How can a binder grip a surface where greasy side chains lie right beside charged ones? This site on ornithine carbamoyltransferase from Enterobacteriaceae posed that problem, with tryptophan, valine, leucine and tyrosine set among lysines, glutamates and glutamines. Burying nonpolar surface generally pays, whereas taking water from a polar group is costly unless a partner replaces it.

The target sequence was: MEIQIMDLYTLIMKAMSTTYSLGSNDCNIMALQVIDLRAGTGWEQVAKYKTIKQGIKQLKELGYISTGDIVREYSDEVTHPIDGDIWIDSENPLIMGVVFSNRLVGVNTEHNEFKLIAIPLDGKFYRVRKYNG

The binder, a nanobody, began as: QLQLQESGPGLVKPSETLSLTCTVSGGSVSKGPVIWGWIRQPPGKGLEWIGHILYLKPTDYNPSLENRVTISVDTSKNQFSLKLSSVTAADTAVYYCARLNFTYDDGLSFDYRGQGTLVTVSS

Co-folded model of the target and the binder:
Amino acid sequence: MEIQIMDLYTLIMKAMSTTYSLGSNDCNIMALQVIDLRAGTGWEQVAKYKTIKQGIKQLKELGYISTGDIVREYSDEVTHPIDGDIWIDSENPLIMGVVFSNRLVGVNTEHNEFKLIAIPLDGKFYRVRKYNG
Amino acid sequence: QLQLQESGPGLVKPSETLSLTCTVSGGSVSKGPVIWGWIRQPPGKGLEWIGHILYLKPTDYNPSLENRVTISVDTSKNQFSLKLSSVTAADTAVYYCARLNFTYDDGLSFDYRGQGTLVTVSS
């Protein structure tokens, strides 16, 4: 819907204009924000971590191995990505990005900022199902 | 506004099963992610976490109780429940149902809880 596209644009612009930080503005938090936007959930509010170890521990306590498992639970796998779809790396399921403007909002090689990069040739794309309460 | 209310027998005989239900109003037990849990306070002692559940995910229980405890969710009644088997006098406590949140110190806190219900294990 047009309203959700504008809400996605706002989400992406805020993430890219804010300092990258584990637990508050990282690729896992962004993926949870997209899930919350589309599915009407509160996943962002559950995430209380400052380190990767903390985040993994919380996931395990909730019955998940990775944030990717949450993405897959709320999404259908797709082959032709559109804005708002979530990409997950094939080798490291902690590496994720969000499709936006024919690019991927992903993390640079230093893991300290979001960048628009080319949509990867590997990995898988997931489309979050809309809330149908 | 979210409200939680415990219900169940206040007196349970030794060796029997303690069974409590938490009725949730102003929110949904199944619309996630929300962590639902049970805690208790024995007389003169601190709070003890019994266990918690995210809807449709495996439960996480206090290791000292895990052989005797079951937590479950009933979406048709918007409730979650506690069963604690083979009770003894040591299980006498005020029992609370709660909504739980992770904390930055690797702990759990609650932002909503019921008023609590005293369960006495006695002959």
């Amino acid at each position: 819907m047009e309203i959700q596209i504008m809400d996605l644009y706002t989400l992406i612009m805020k993430a890219m204009s804010t300092t990258y930080s584990l637990g508050s503005n990282d690729c896992n938090i962004m993926a949870l924000q997209v899930i919350d936007l589309r599915a009407g959930t509160g996943w962002e509010q559950v995430a209380k971590y400052k380190t990767i170890k903390q985040g993994i521990k919380q996931l395990k306590e909730l019955g998940y191995i990775s944030t990717g498992d949450i993405v897959r639970e709320y999404s259908d796998e797709v082959t032709h990505p559109i804005d708002g779809d979530i990409w997950i790396d094939s080798e490291n399921p902690l590496i994720m990005g969000v499709v936006f403007s024919n690019r991927l909002v992903g993390v640079n090689t230093e893991h300290n900022e979001f960048k628009l990069i080319a949509i990867p040739l590997d990995g898988k794309f997931y489309r979050v199902r809309k809330y149908n309460g | 506004q979210l409200q939680l209310q415990e219900s169940g027998p206040g007196l349970v005989k030794p060796s029997e099963t303690l069974s409590l239900t938490c009725t949730v109003s102003g929110g949904s037990v199944s619309k996630g992610p929300v962590i639902w849990g049970w805690i208790r306070q024995p007389p003169g002692k601190g709070l003890e976490w019994i266990g918690h559940i995210l809807y449709l995910k495996p439960t996480d229980y206090n290791p000292s109780l895990e052989n005797r405890v079951t937590i479950s969710v009933d979406t048709s009644k918007n409730q979650f429940s506690l069963k604690l088997s083979s009770v003894t006098a040591a299980d006498t406590a005020v029992y609370y149902c709660a909504r739980l949140n992770f904390t930055y110190d690797d702990g759990l806190s609650f932002d909503y809880r019921g008023q609590g219900t005293l369960v006495t294990v006695s002959s």

Every structure and outcome described here came from computed models of the interface, and none was measured. Residues are numbered sequentially along each chain, without an antibody scheme. All mutations were in the binder, and each round was judged against the incumbent, the best design up to that point.

Round 1 introduced p.Leu56Gly + p.Lys57Arg in CDR2, a pair predicted to be strongly advantageous. Lys57 had rested against target Tyr64 and formed a salt bridge with target Glu73. Arg57 kept the packing and hydrogen-bonded to the backbone of target Gly63, although the salt bridge was absent from this model. Position 56 had no steady contact before or after. Nearby, binder His52 gained a hydrogen bond to the backbone of target Glu61, while binder Pro58 and Asp60 settled against target Gly63 and Glu61, respectively. Glycine may have let the loop reseat, but neither mutation could be credited alone. Both were carried forward.

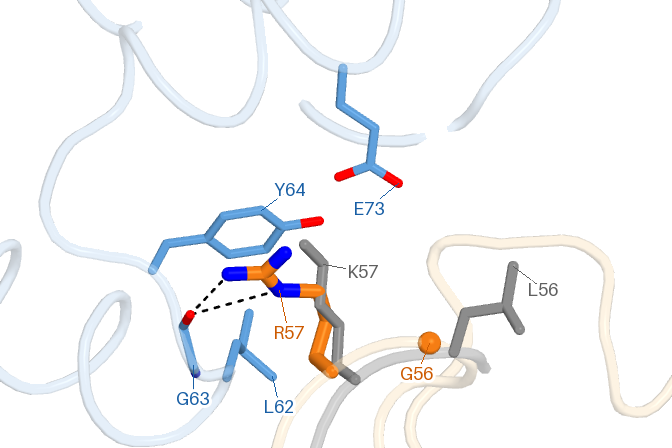
The site of p.Leu56Gly + p.Lys57Arg near target Gly63, Tyr64 and Glu73, with old side chains gray, new ones orange and target residues blue. In every panel, a dashed line is a polar contact in that particular model; the text goes by what most predictions agree on, which may be fewer bonds.

In round 2, p.Asp60Tyr in CDR2 was predicted to be advantageous and joined the incumbent. Aspartate had held a negative charge close to target Glu61. Tyrosine still lay against that glutamate, presumably without the repulsion.

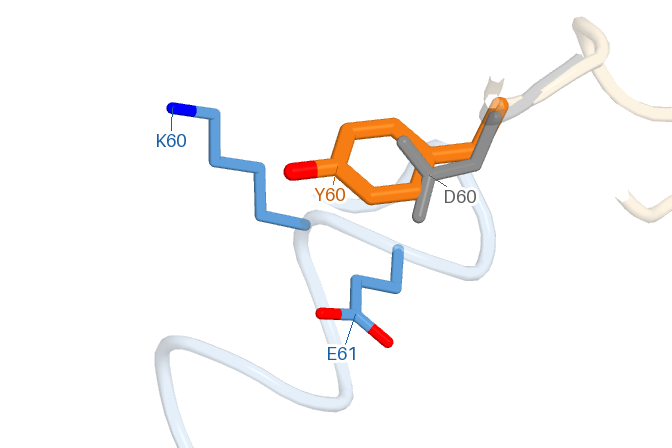
The p.Asp60Tyr mutation beside target Lys60 and Glu61.

Round 3 tried p.Leu108Tyr in CDR3, which was predicted to be tolerated. Leucine had made no lasting contact, whereas tyrosine reached target Glu61 with a hydrogen bond. That bond may only have repaid the cost of displacing water. The incumbent kept Leu108.

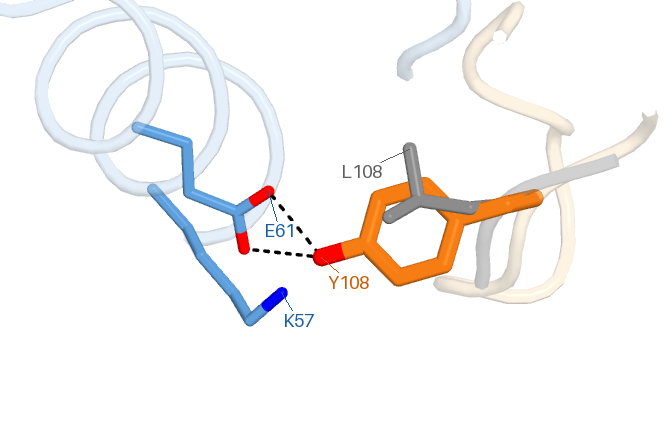
The p.Leu108Tyr mutation with target Lys57 and Glu61.

For p.Tyr60Arg + p.Tyr104Gly, in round 4, the prediction was severe damage. Arg60 still touched target Glu61. In CDR3, Tyr104 had lain across target Lys48, Tyr49 and Lys50 and made a backbone hydrogen bond with target Gln54. Glycine only grazed Lys48 and Gln54, and binder Asp106 also lost its hydrogen bond to Gln54. The lost contacts pointed to position 104, though this round could not apportion blame. The pair was dropped.

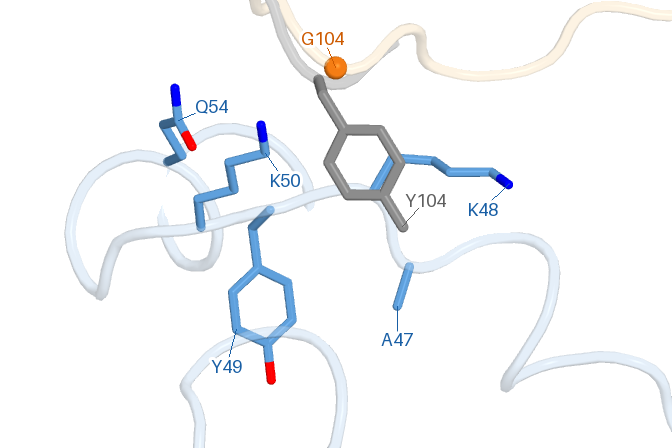
The p.Tyr104Gly mutation with target Lys48, Tyr49, Lys50 and Gln54.

Round 5 combined p.Arg57Tyr + p.Thr103Tyr and was predicted to be strongly damaging. In the incumbent, Arg57 engaged target Gly63 and Tyr64 and by now also formed a salt bridge with target Glu73, while Thr103 in CDR3 brushed target Lys48, Gln54 and Gln58. The variant could not be placed reliably on the target, so its contacts were unknown.

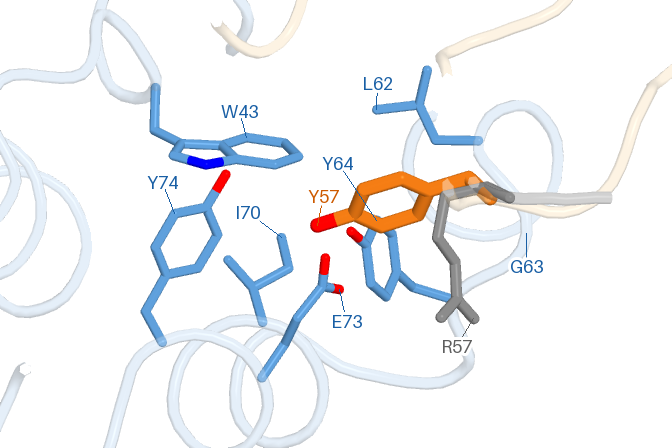
The p.Arg57Tyr mutation, with the variant laid onto the earlier design's pose, near target Gly63, Tyr64 and Glu73.

Round 6 made p.Thr103Ser, predicted to be damaging. Both side chains only skimmed target Lys48, Gln54 and Gln58, so the contacts did not explain the result. The branched threonine, which stayed, may have helped shape the loop.

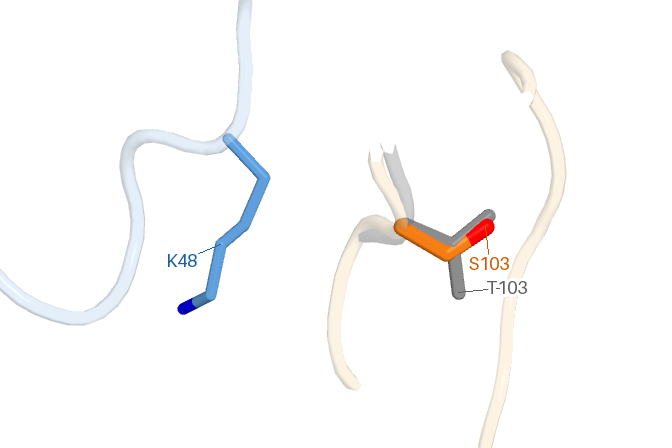
The p.Thr103Ser mutation next to target Lys48.

On its own in round 7, p.Tyr104Gly was predicted to be severely damaging. Packing along target Lys48, Tyr49 and Lys50 dwindled to glancing contact with the lysines, and the hydrogen bonds from binder positions 104 and 106 to target Gln54 disappeared. The ring probably both covered the lysines' hydrocarbon stems and steadied CDR3. This mutation was therefore sufficient for damage of the kind seen in round 4.

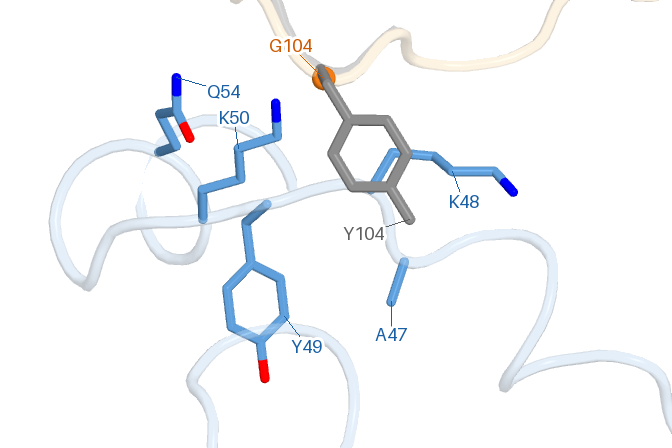
The p.Tyr104Gly mutation against target Ala47 to Lys50 and Gln54.

Round 8 brought p.Leu54Ile in CDR2, and the predicted effect was damaging. Leucine had nestled among target Trp43, Leu62 and Tyr64, and isoleucine lost the contact with Tyr64. Because the two are isomers, shape was the likely cause: branching nearer the backbone seemed to fit this patch less well.

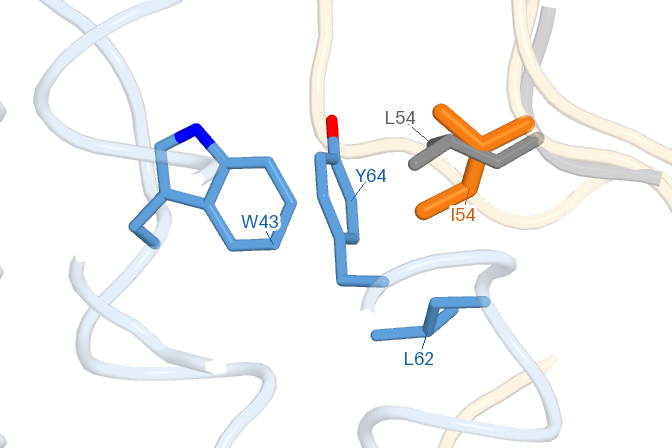
The p.Leu54Ile mutation among target Trp43, Leu62 and Tyr64.

In round 9, p.Thr59Pro in CDR2 was predicted to be advantageous, and the variant became the incumbent. Neither residue had a steady contact with the target, leaving no direct explanation. Proline restricts the backbone and may have held the neighbouring Arg57 and Tyr60 in a useful arrangement.

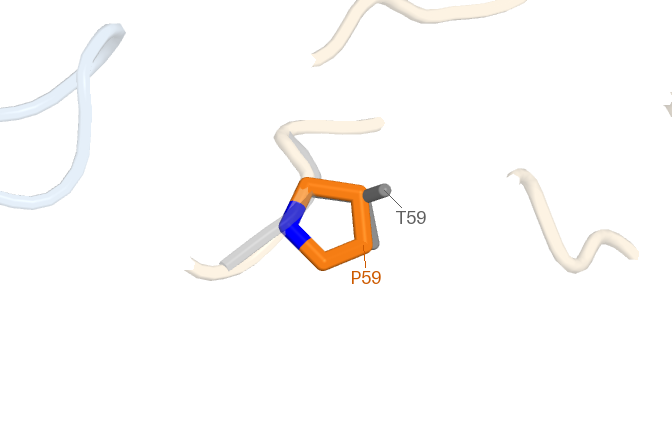
The p.Thr59Pro mutation, with no target residue near enough to draw.

Round 10 tested p.Arg57Tyr alone, with a strongly damaging predicted result. Tyrosine packed against and hydrogen-bonded to both Tyr64 and Glu73 of the target, but gave up the bond to the target's Gly63 backbone and the salt bridge with Glu73. A neutral, rigid ring apparently could not replace a charged group on a long, flexible arm, so Arg57 remained.

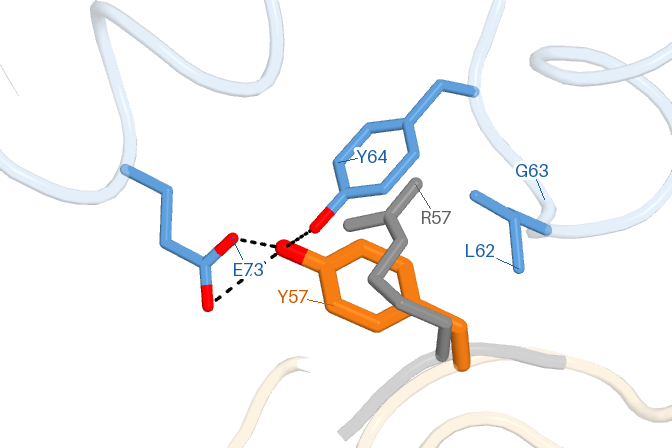
The p.Arg57Tyr mutation with target Leu62, Gly63, Tyr64 and Glu73.

The mutation in round 11, p.Tyr60Phe, was predicted to be tolerated. Phenylalanine leaned on target Glu61 as tyrosine had, suggesting that the hydroxyl added little. With nothing gained, the incumbent retained Tyr60.

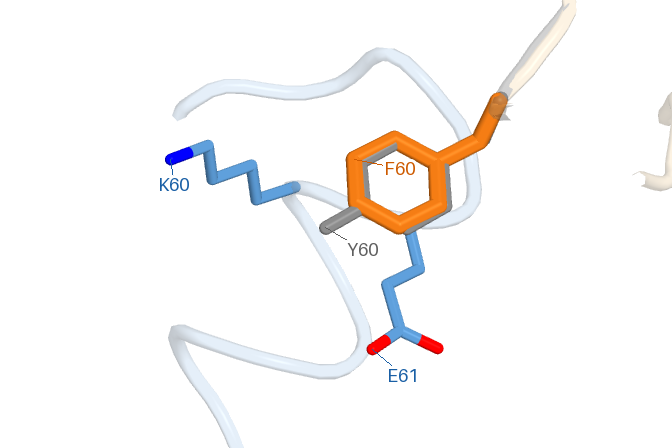
The p.Tyr60Phe mutation beside target Lys60 and Glu61.

Round 12 placed p.Phe102Ile in CDR3, where it was predicted to be severely damaging. Phenylalanine had spanned target Val46, Lys48, Gln58, Glu61 and Leu62, but isoleucine reached only Gln58 and Leu62. Binder Leu54 also lost its hold on target Leu62 and Tyr64, so the broad ring may have helped seat CDR2 as well.

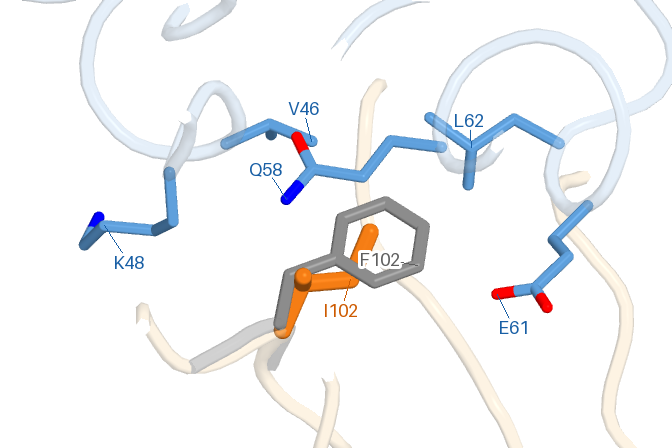
The p.Phe102Ile mutation amid target Val46, Lys48, Gln58, Glu61 and Leu62.

Together in round 13, p.Leu54His + p.Asp106Thr were predicted to be strongly damaging. Histidine kept leucine's contacts with target Trp43, Leu62 and Tyr64 and added a hydrogen bond to Tyr64. In CDR3, threonine still touched target Gln54 but lacked aspartate's hydrogen bond to it. The cost could have come from a polar ring in a greasy patch, from the missing bond, or from both.

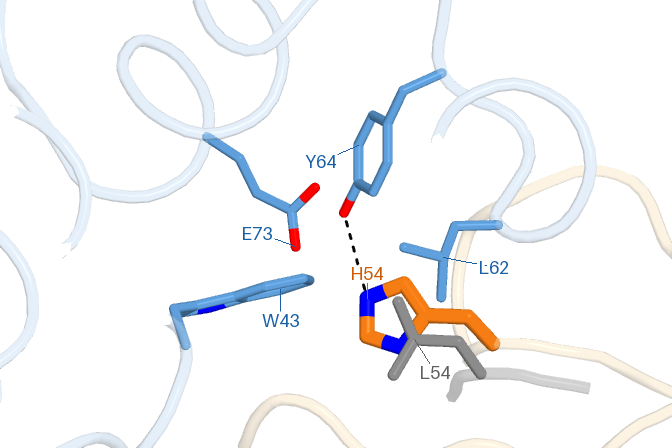
The p.Leu54His mutation with target Trp43, Leu62, Tyr64 and Glu73.

Round 14 paired p.Tyr60Asp + p.Tyr104Phe, and heavy damage was predicted. No dependable pose emerged to show what became of the old contacts with target Glu61, Lys48 to Lys50 and Gln54. Renewed repulsion from Glu61 would fit round 2, but the effect of removing the Tyr104 hydroxyl was not isolated.

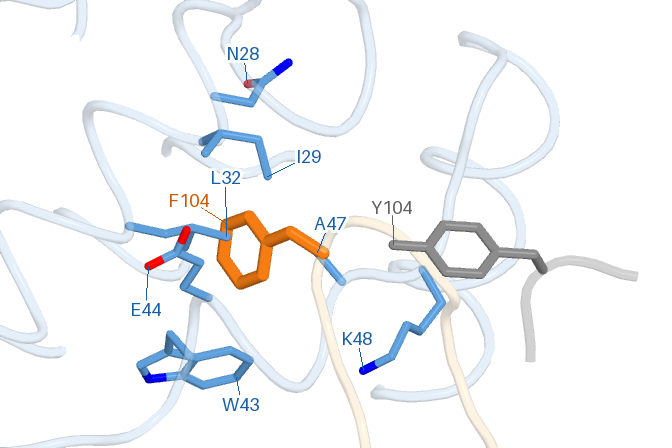
The p.Tyr104Phe mutation, with the variant laid onto the earlier design's pose, near target residues including Trp43, Glu44, Ala47 and Lys48.

In round 15, p.His52Lys in CDR2 was predicted to be tolerated and left the incumbent unchanged. Both residues lay against target Glu61, but lysine exchanged histidine's hydrogen bond to its backbone for a salt bridge with its side chain. The trade appeared roughly even.

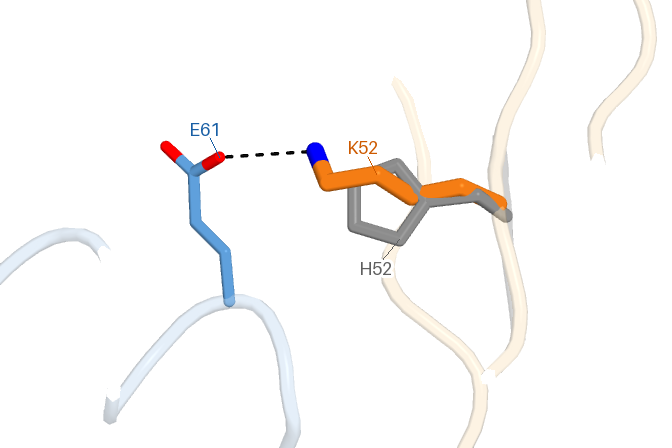
The p.His52Lys mutation next to target Glu61.

Round 16 introduced p.Tyr60Lys, which was predicted to be damaging. Like tyrosine, lysine packed against target Glu61, but it formed no salt bridge despite its opposite charge. A flat ring probably offered a better surface here than a flexible chain.

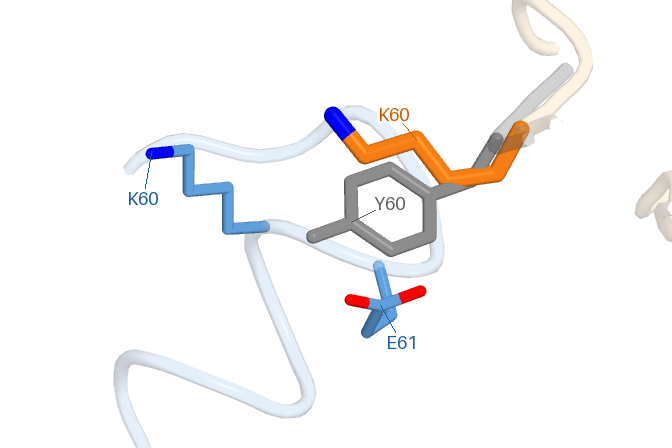
The p.Tyr60Lys mutation beside target Lys60 and Glu61.

The best design overall was the incumbent from round 9, carrying p.Leu56Gly + p.Lys57Arg + p.Thr59Pro + p.Asp60Tyr. Relative to the start, this set was predicted to be strongly advantageous, and its interface was modelled with confidence.

Its sequence was: QLQLQESGPGLVKPSETLSLTCTVSGGSVSKGPVIWGWIRQPPGKGLEWIGHILYGRPPYYNPSLENRVTISVDTSKNQFSLKLSSVTAADTAVYYCARLNFTYDDGLSFDYRGQGTLVTVSS

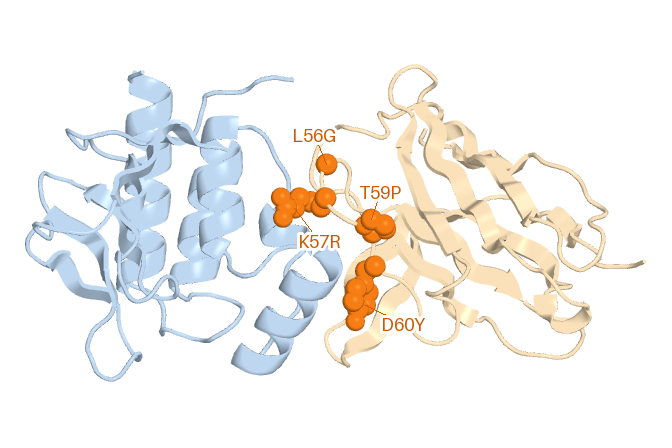
The whole final complex, with the target pale blue, the binder pale orange and side chains that differ from the start as orange spheres.

Taken together, the predictions favored a binder with a closely fitted nonpolar centre. This meant an aromatic ring at 102 reaching from target Val46 to Leu62, leucine at 54 against target Trp43, Leu62 and Tyr64, and tyrosine at 104 along target Lys48 to Lys50. Binder Pro33 and Ile35 in CDR1 added packing but were never varied.

Around that centre, they favored arginine at 57, which arrived with glycine at 56, for target Gly63, Tyr64 and Glu73. Target Glu61 was best met by tyrosine or phenylalanine at 60 and histidine or lysine at 52. Binder Asp106 supplied a hydrogen bond to target Gln54, though its worth was not tested alone. Proline at 59 and threonine at 103 were preferred despite little or no contact, perhaps for loop shape.

The models argued against isoleucine at 54 or 102, glycine at 104, serine at 103, tyrosine at 57, and aspartate or lysine at 60. An added hydrogen bond or a nearby opposite charge did not by itself secure a better prediction.